Interviewer: The target is a phosphoglycolate phosphatase from Bacillaceae: MREIPFAVIFDMDGTLFQTETVLVPALHKTFDRLRREGLWQGDTPVEEYLRILGVPVLEVWRRLMPEAREAVRGRAAAWFLDDIIDEIEQGNGRLYPDVLPTLAALADQGIPLFVASNGRSRYLDAIRIAFQLERYFIDFYSLDRFSLPSKSALVKQLLNDYEIERAVMVGDRRSDIEAAKDNGLWTIGCRFGFANDEELREADIVIQRFGELSRLNLPSLVSGE

The starting design is a 63-residue minibinder: MSEKLKDYIEFLLKEPSKRASVNAAAYAIRLKKLAKEDGLENNPIVQKVYKKYKEEAERRKKQ

This is the structural model for those sequences.
């Protein structure tokens, strides 16, 4: 018998958190330093980063800096992690509209809430602390916390660890939909995040604003009733 | 005791009773995972809080 009959699993970037509010200034700081040290030529790759938000962190730096040596990519990643955490700690990040009251409403219904993200655990912790999200979420799962290769594997680990029988996955990218399908979960796509309409095509439901979640009978969706 | 475990124990001690009841199983699982990461599974404070939530989770199974 599974201990948790129903839960909701959320992505962080593009679902709860408006990542660009901290990503853009942090990425500029990181690449300004890379340029000062002679390790990068050209513009800061903001648009490229936003386009690939949601892929595992190890893959991000290979895509942003394909010509750089691995040691240089490693330094860039470490500097960026420090820089984006600094932006969050300075209070420069924002959640999407309606996030906090919607999470409160779901938690008040007795629905266990979880985060599953391809982001680094230090990054997730900074957001959790800045917005006191532990009030609403049971746990926060990240790839680096478990050394896992994909969001599909991360969600499987979460379902097993917490003995969750059924869940809805809420996310804004193709990787969220794939993680859900691979684990037999229903999906809610977030149109307000970073994906285009084609990425969300296979979601079971697409919402335009986060607050729409409080109007759905989420347990009924997964039971087919 | 890490700051994460300490903060979580403080949260669990303050949690409103309705949410403490509905989430008891999940809270017990998370507390145990954090304590294991610190090597403090047998810590008396951890065990007392774990027992509280574990017993509530079992009570809820009975309705």
């Amino acid at each position: 018998m599974r201990e948790i009959p129903f839960a909701v699993i959320f992505d962080m970037d593009g679902t709860l958190f408006q990542t660009e509010t901290v990503l853009v200034p942090a990425l500029h700081k990181t690449f300004d330093r890379l340029r000062r040290e002679g390790l990068w030529q050209g513009d800061t790759p903001v648009e490229e980063y936003l386009r690939i938000l949601g892929v595992p962190v190890l893959e991000v730096w290979r895509r942003l800096m394909p010509e750089a040596r691995e040691a240089v990519r490693g330094r860039a990643a470490a500097w960026f992690l420090d820089d984006i955490i600094d932006e969050i700690e300075q209070g420069n990040g924002r959640l999407y509209p309606d996030v906090l009251p919607t999470l409160a409403a779901l938690a008040d219904q007795g629905i266990p809430l979880f985060v599953a993200s391809n982001g680094r655990s230090r990054y997730l912790d900074a957001i959790r602390i800045a917005f006191q999200l532990e009030r609403y979420f049971i746990d926060f799962y990240s790839l680096d916390r478990f050394s896992l290769p994909s969001k599909s594997a991360l969600v499987k680990q979460l379902l097993n660890d917490y003995e969750i029988e059924r869940a809805v996955m809420v996310g804004d990218r193709r990787s969220d939909i794939e993680a859900a399908k691979d684990n037999g979960l229903w999906t809610i796509g977030c149109r307000f995040g970073f994906a285009n309409d084609e990425e969300l095509r296979e979601a079971d439901i697409v919402i335009q604003r986060f607050g729409e979640l409080s109007r759905l009978n989420l347990p009924s969706l997964v039971s087919g009733e | 005791m890490s700051e994460k475990l300490k903060d979580y124990i403080e949260f669990l001690l303050k949690e409103p009773s309705k949410r403490a009841s509905v989430n008891a199983a999940a809270y017990a699982i998370r507390l145990k995972k954090l304590a294991k990461e610190d090597g403090l599974e047998n810590n008396p404070i951890v065990q007392k809080v774990y027992k509280k939530y574990k017993e509530e989770a079992e009570r809820r199974k009975k309705q």

Where do they meet?

Designer: Binder helix 2 lies across the target's G110, I138 and Y162, with charged target residues nearby, including D108, R135, D139, R145 and D161. Helices 1 and 3 reach target D125 and E3, respectively. All structures and binding effects here are computed, not measured.

Interviewer: Binder K18 hydrogen-bonds to the target's D108 backbone, and binder I29 rests against target Y162. How is binding affected by K18R with I29K?

Designer: Negatively, in the prediction. No reliable binding arrangement emerges, and neither substitution can be blamed alone. The starting design remains the parent, the best so far, on which each candidate is built.

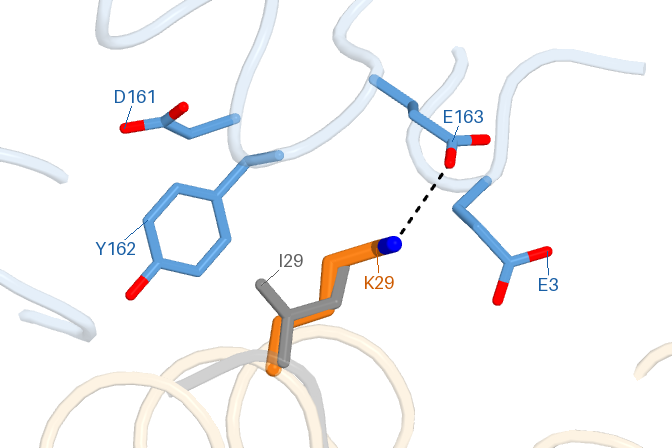
I29K near target E3, D161, Y162 and E163, with the old side chain gray, the new one orange and target residues blue. Here and below, any dashes link polar atoms that lie close in one sampled model; the text follows the consensus of the predictions, so the two can differ.

Interviewer: Binder R19 hydrogen-bonds to the target's R135 backbone, and binder K61 forms a salt bridge with target E3. Do R19S and K61N make a weaker binder?

Designer: Yes, a weaker one is predicted, with no dependable placement. Shorter, neutral side chains may fail to sustain those links, though their effects can't be separated.

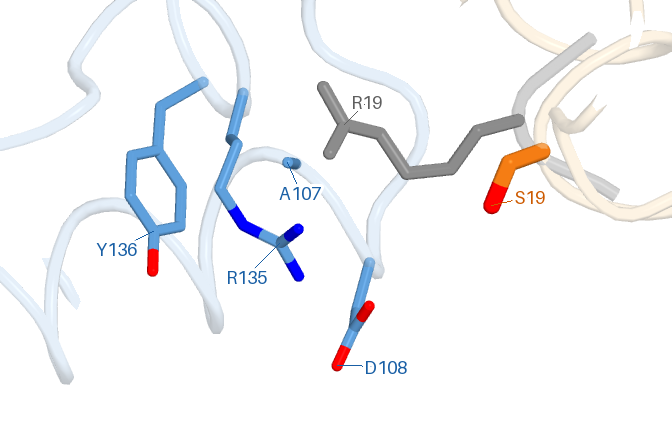
R19S beside target A107, D108, R135 and Y136.

Interviewer: Binder A25 only grazes target E3. Imagine a candidate differing from the parent by A25E alone. How would its affinity compare?

Designer: Lower affinity is expected. Its position on the target is uncertain, so I can only suggest that a long, charged side chain fits poorly beside target E3.

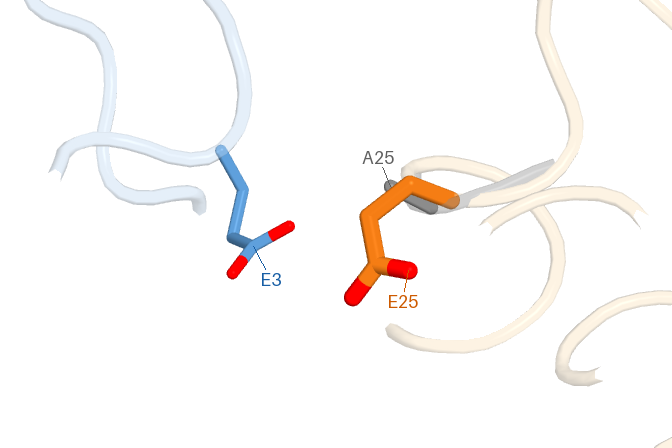
A25E beside target E3.

Interviewer: Binder A26 nestles against target I138 and Y162. How does A26L fare against the parent?

Designer: It fares worse in the model, without a convincing docked position. Leucine is hydrophobic like those neighbours, but may need more room than they leave.

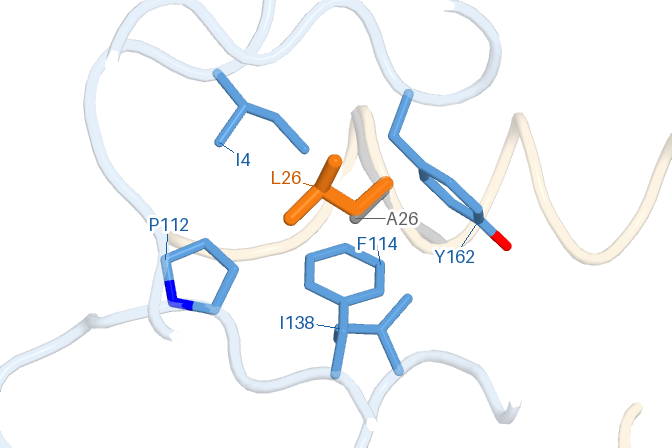
A26L laid onto the parent's pose, with target I4, P112, F114, I138 and Y162.

Interviewer: Binder Y8, in helix 1, has no consistent target contact. Is the interaction likely to be reinforced by Y8K?

Designer: Yes, the predicted gain is large, and this becomes the parent. K8 only brushes target E134, but binder R19 now also packs against target A107 and Y136, and binder N23 against target G110. The lysine's own contact explains little; removing the tyrosine may let the binder seat better.

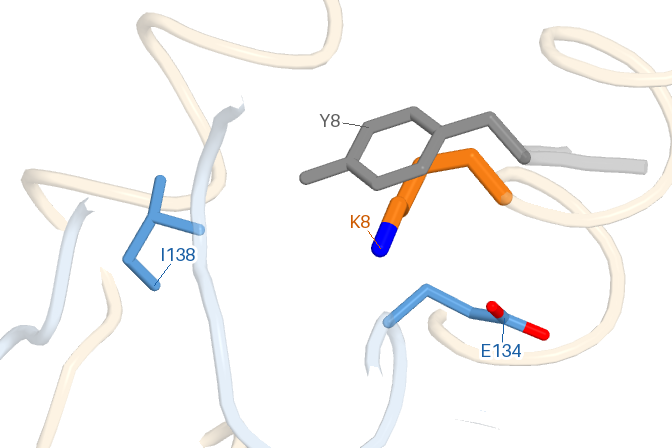
Y8K near target E134 and I138.

Interviewer: Binder I29 touches target Y162. Binder R30 lies against target I138, D139 and Y162, with a backbone hydrogen bond to I138 and a salt bridge to D139. What do I29V and R30P do to binding?

Designer: They are predicted to harm it greatly. The binder shifts, with V29 meeting target E3, I4, Y162 and E163, and P30 meeting target D161 and Y162. Proline gives up arginine's polar links and may distort helix 2, although valine could share the blame.

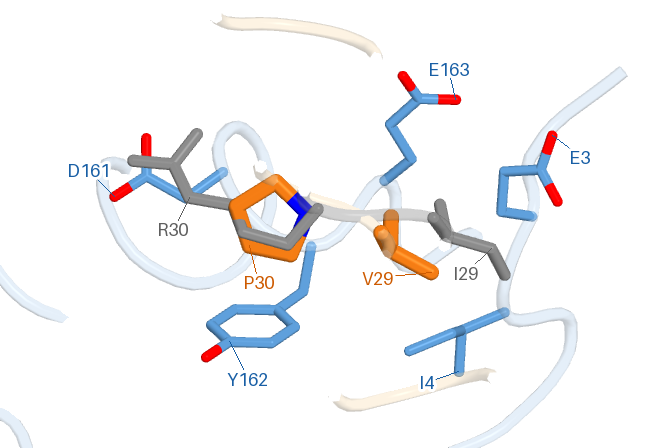
R30P and I29V, with the old binder laid onto the new pose, near target E3, I4, D161, Y162 and E163.

Interviewer: Binder R19 now contacts target A107, R135 and Y136 and pairs with D108, while binder Y27 leans on target I138. Would R19E with Y27F weaken binding?

Designer: Yes, severely, according to the model, which finds no trustworthy arrangement. Glutamate plausibly repels target D108, but the effect of losing the tyrosine hydroxyl isn't isolated.

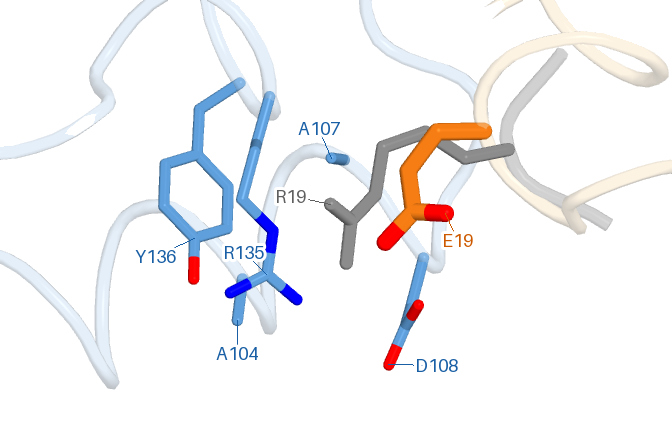
R19E among target A104, A107, D108, R135 and Y136.

Interviewer: Suppose only I29F separates a candidate from the parent, replacing the isoleucine against target Y162. How would affinity compare?

Designer: Predicted affinity is far lower. F29 contacts target D161 and Y162, and helix 1 gains contacts, but binder R30 loses its hydrogen bond to target I138, and binder N23 leaves target G110. The ring may nudge helix 2 out of place.

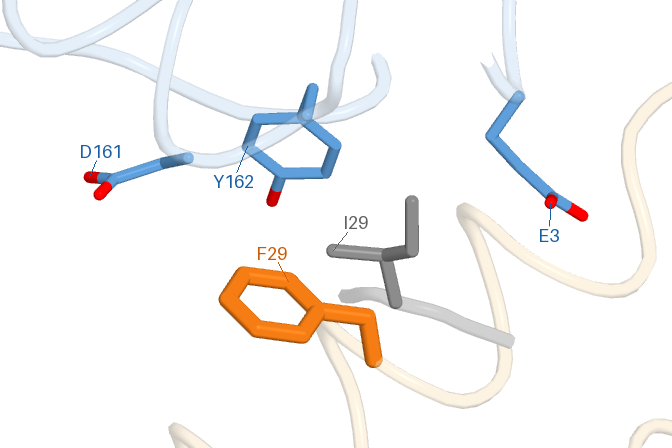
I29F near target E3, D161 and Y162.

Interviewer: Binder A26 sits against target I138, and binder K33 pairs with target D161 and touches Y162. How does A26Y with K33H fare?

Designer: Much worse, by prediction, with no clear binding position. Crowding at position 26 would agree with A26L, though histidine may also sacrifice the salt bridge.

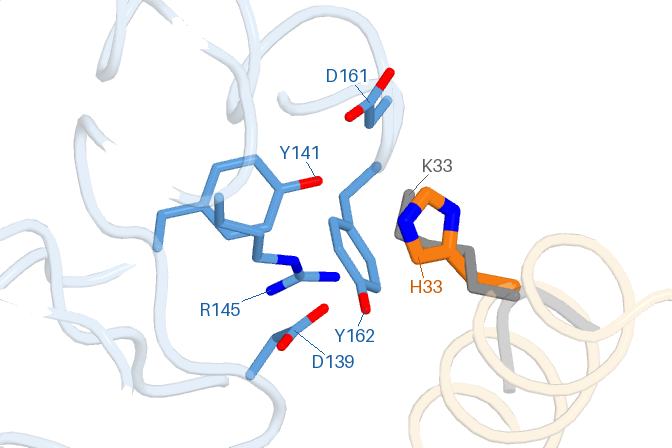
K33H among target D139, Y141, R145, D161 and Y162.

Interviewer: Binder A25 skims target E3, while binder K33, besides pairing with target D161, lies near the like-charged R145. Are A25K and K33I likely to reinforce the interaction?

Designer: No, it is expected to stay about the same, so the parent stays too. K25 packs against target E3 and I33 against target Y162. Losing a salt bridge may be balanced by relieving repulsion from target R145.

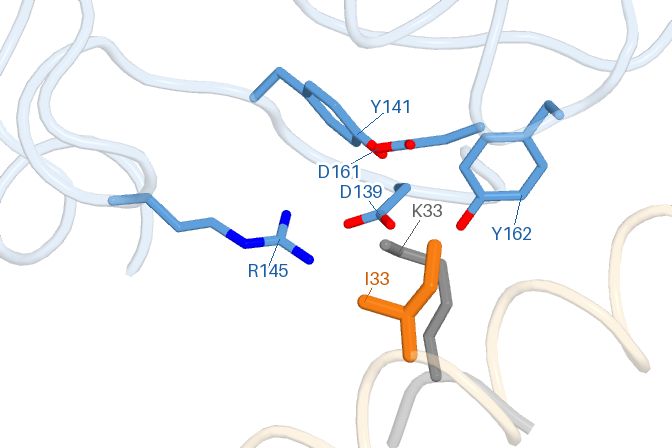
K33I among target D139, Y141, R145, D161 and Y162.

Interviewer: Binder Y27 rests on target I138. How is binding affected by Y27V?

Designer: The computed effect is negative. Valine hardly reaches I138, suggesting this position needs a larger side chain to cover that hydrophobic surface.

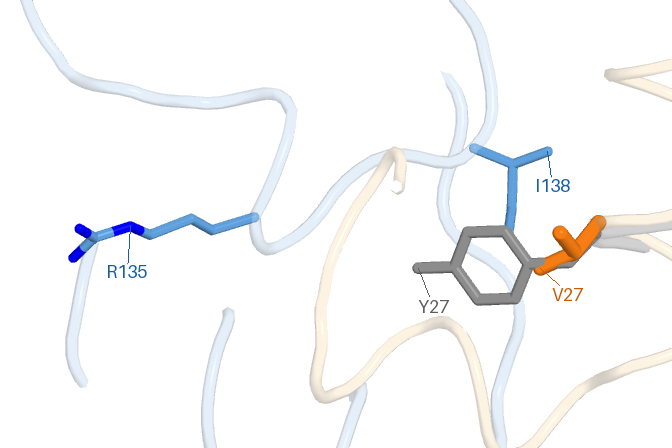
Y27V near target R135 and I138.

Interviewer: Does A25K alone, replacing the alanine at the edge of target E3, make a weaker binder?

Designer: Yes, it is modelled as weaker. K25 again meets E3, but binder K54 loses its salt bridge to that residue, and binder N23 loses target G110. Opposite charge doesn't guarantee a gain, and K33I apparently offsets this cost in the paired candidate.

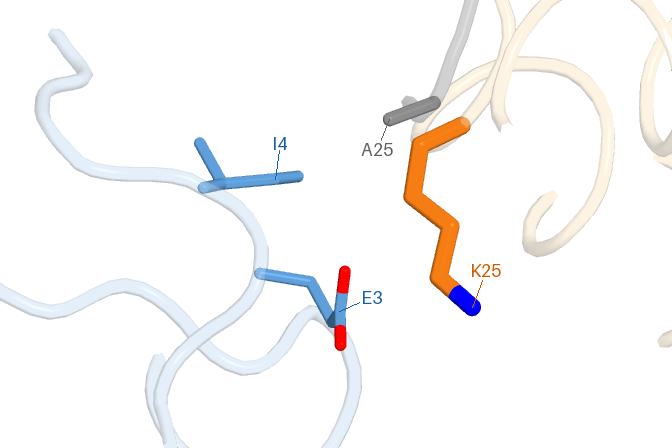
A25K beside target E3 and I4.

Interviewer: Binder R19 holds the target patch around D108 and R135, and binder E37 forms a salt bridge with target R145. Imagine R19T with E37P. How would affinity compare?

Designer: Much lower affinity is predicted. T19 keeps only a hydrogen bond to target D108, and P37 has no lasting contact. Lost reach, lost charge pairing and proline's strain on the helix could all contribute.

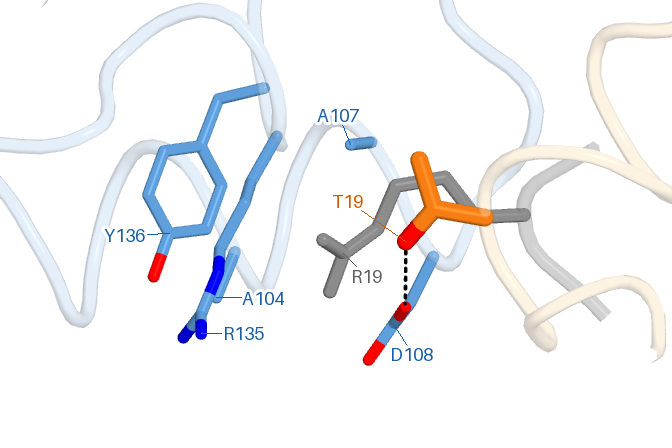
R19T among target A104, A107, D108, R135 and Y136.

Interviewer: Binder K8 lightly touches target E134, and binder R30 engages target I138, D139 and Y162. How does K8V with R30K fare?

Designer: About equally in the prediction, and it isn't carried forward. V8 makes no stable contact. K30 keeps the backbone hydrogen bond to target I138 and packing against D139 and Y162, without the salt bridge. Neither that bridge nor lysine at position 8 seems essential.

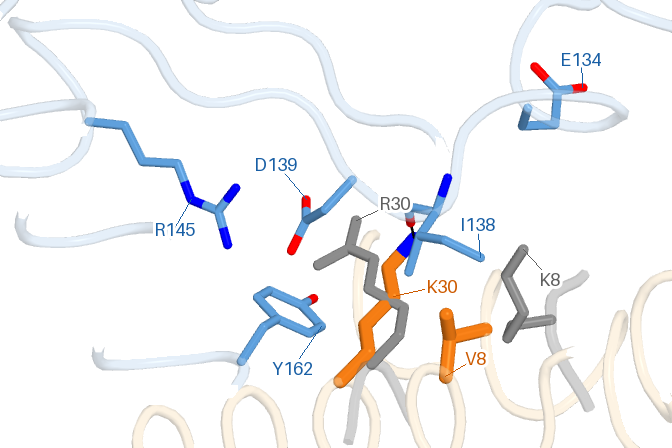
R30K and K8V with target E134, I138, D139, R145 and Y162.

Interviewer: Binder K4 pairs with target D125 but sits near R128. Binder R30, against target I138, D139 and Y162, likewise has a positive neighbour in target R145. Are K4Y and R30F likely to reinforce the interaction?

Designer: Yes, reinforcement is predicted, and both are kept. Y4 lies against target R128 and F140 and hydrogen-bonds to D139 and the F140 backbone. F30 retains arginine's packing without its polar links, and binder D7 gains a salt bridge with target R128. Aromatic packing and less repulsion probably help, but neither substitution earns the credit alone.

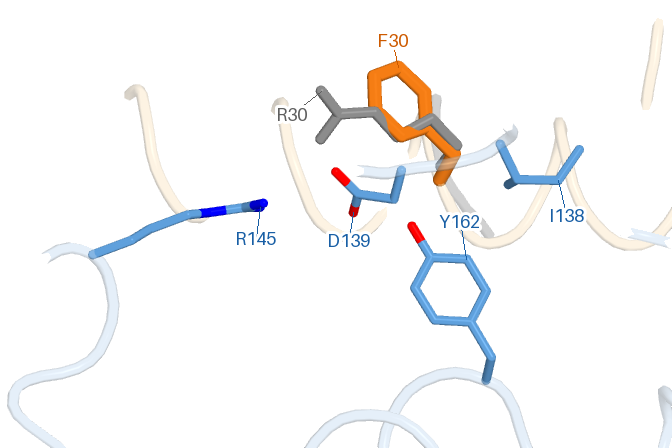
R30F among target I138, D139, R145 and Y162.

Interviewer: Which design is best overall?

Designer: The one carrying K4Y, Y8K and R30F, predicted to bind far better than the start, with a confidently modelled interface: MSEYLKDKIEFLLKEPSKRASVNAAAYAIFLKKLAKEDGLENNPIVQKVYKKYKEEAERRKKQ

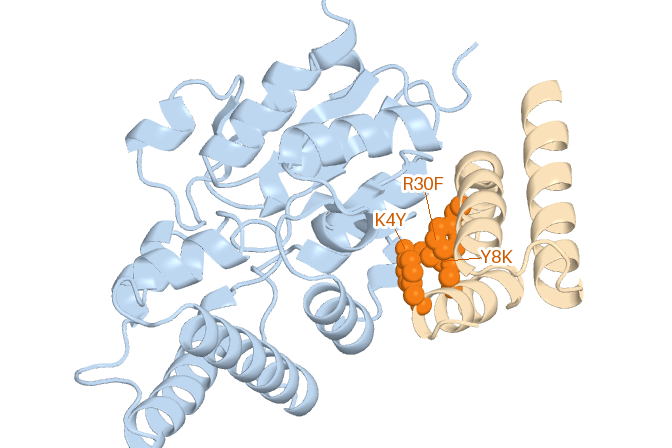
The whole final complex, with the target pale blue, the binder pale orange and side chains that differ from the start as orange spheres.

Interviewer: What does this target want from a binder?

Designer: The predictions favor a helix fitted closely over target I138 and Y162, with a small A26, a large Y27, a moderately sized I29 and a side chain at 30 that maintains packing, whether phenylalanine, arginine or lysine. Binder R19 appears to anchor one end at target D108 and R135, although it is only ever replaced alongside another residue. At the other end, binder E37 pairs with target R145, while position 33 seems to accept lysine or isoleucine.

On helix 1, they favor tyrosine at 4, at least alongside F30, and replacing tyrosine at 8; in the final design, K8 hydrogen-bonds to the target backbone at E134, F137 and I138. They argue against extra bulk at binder positions 26 and 29, shrinking 27, or a lone charged substitution at 25, and, less directly, against losing R19 or putting proline in helix 2.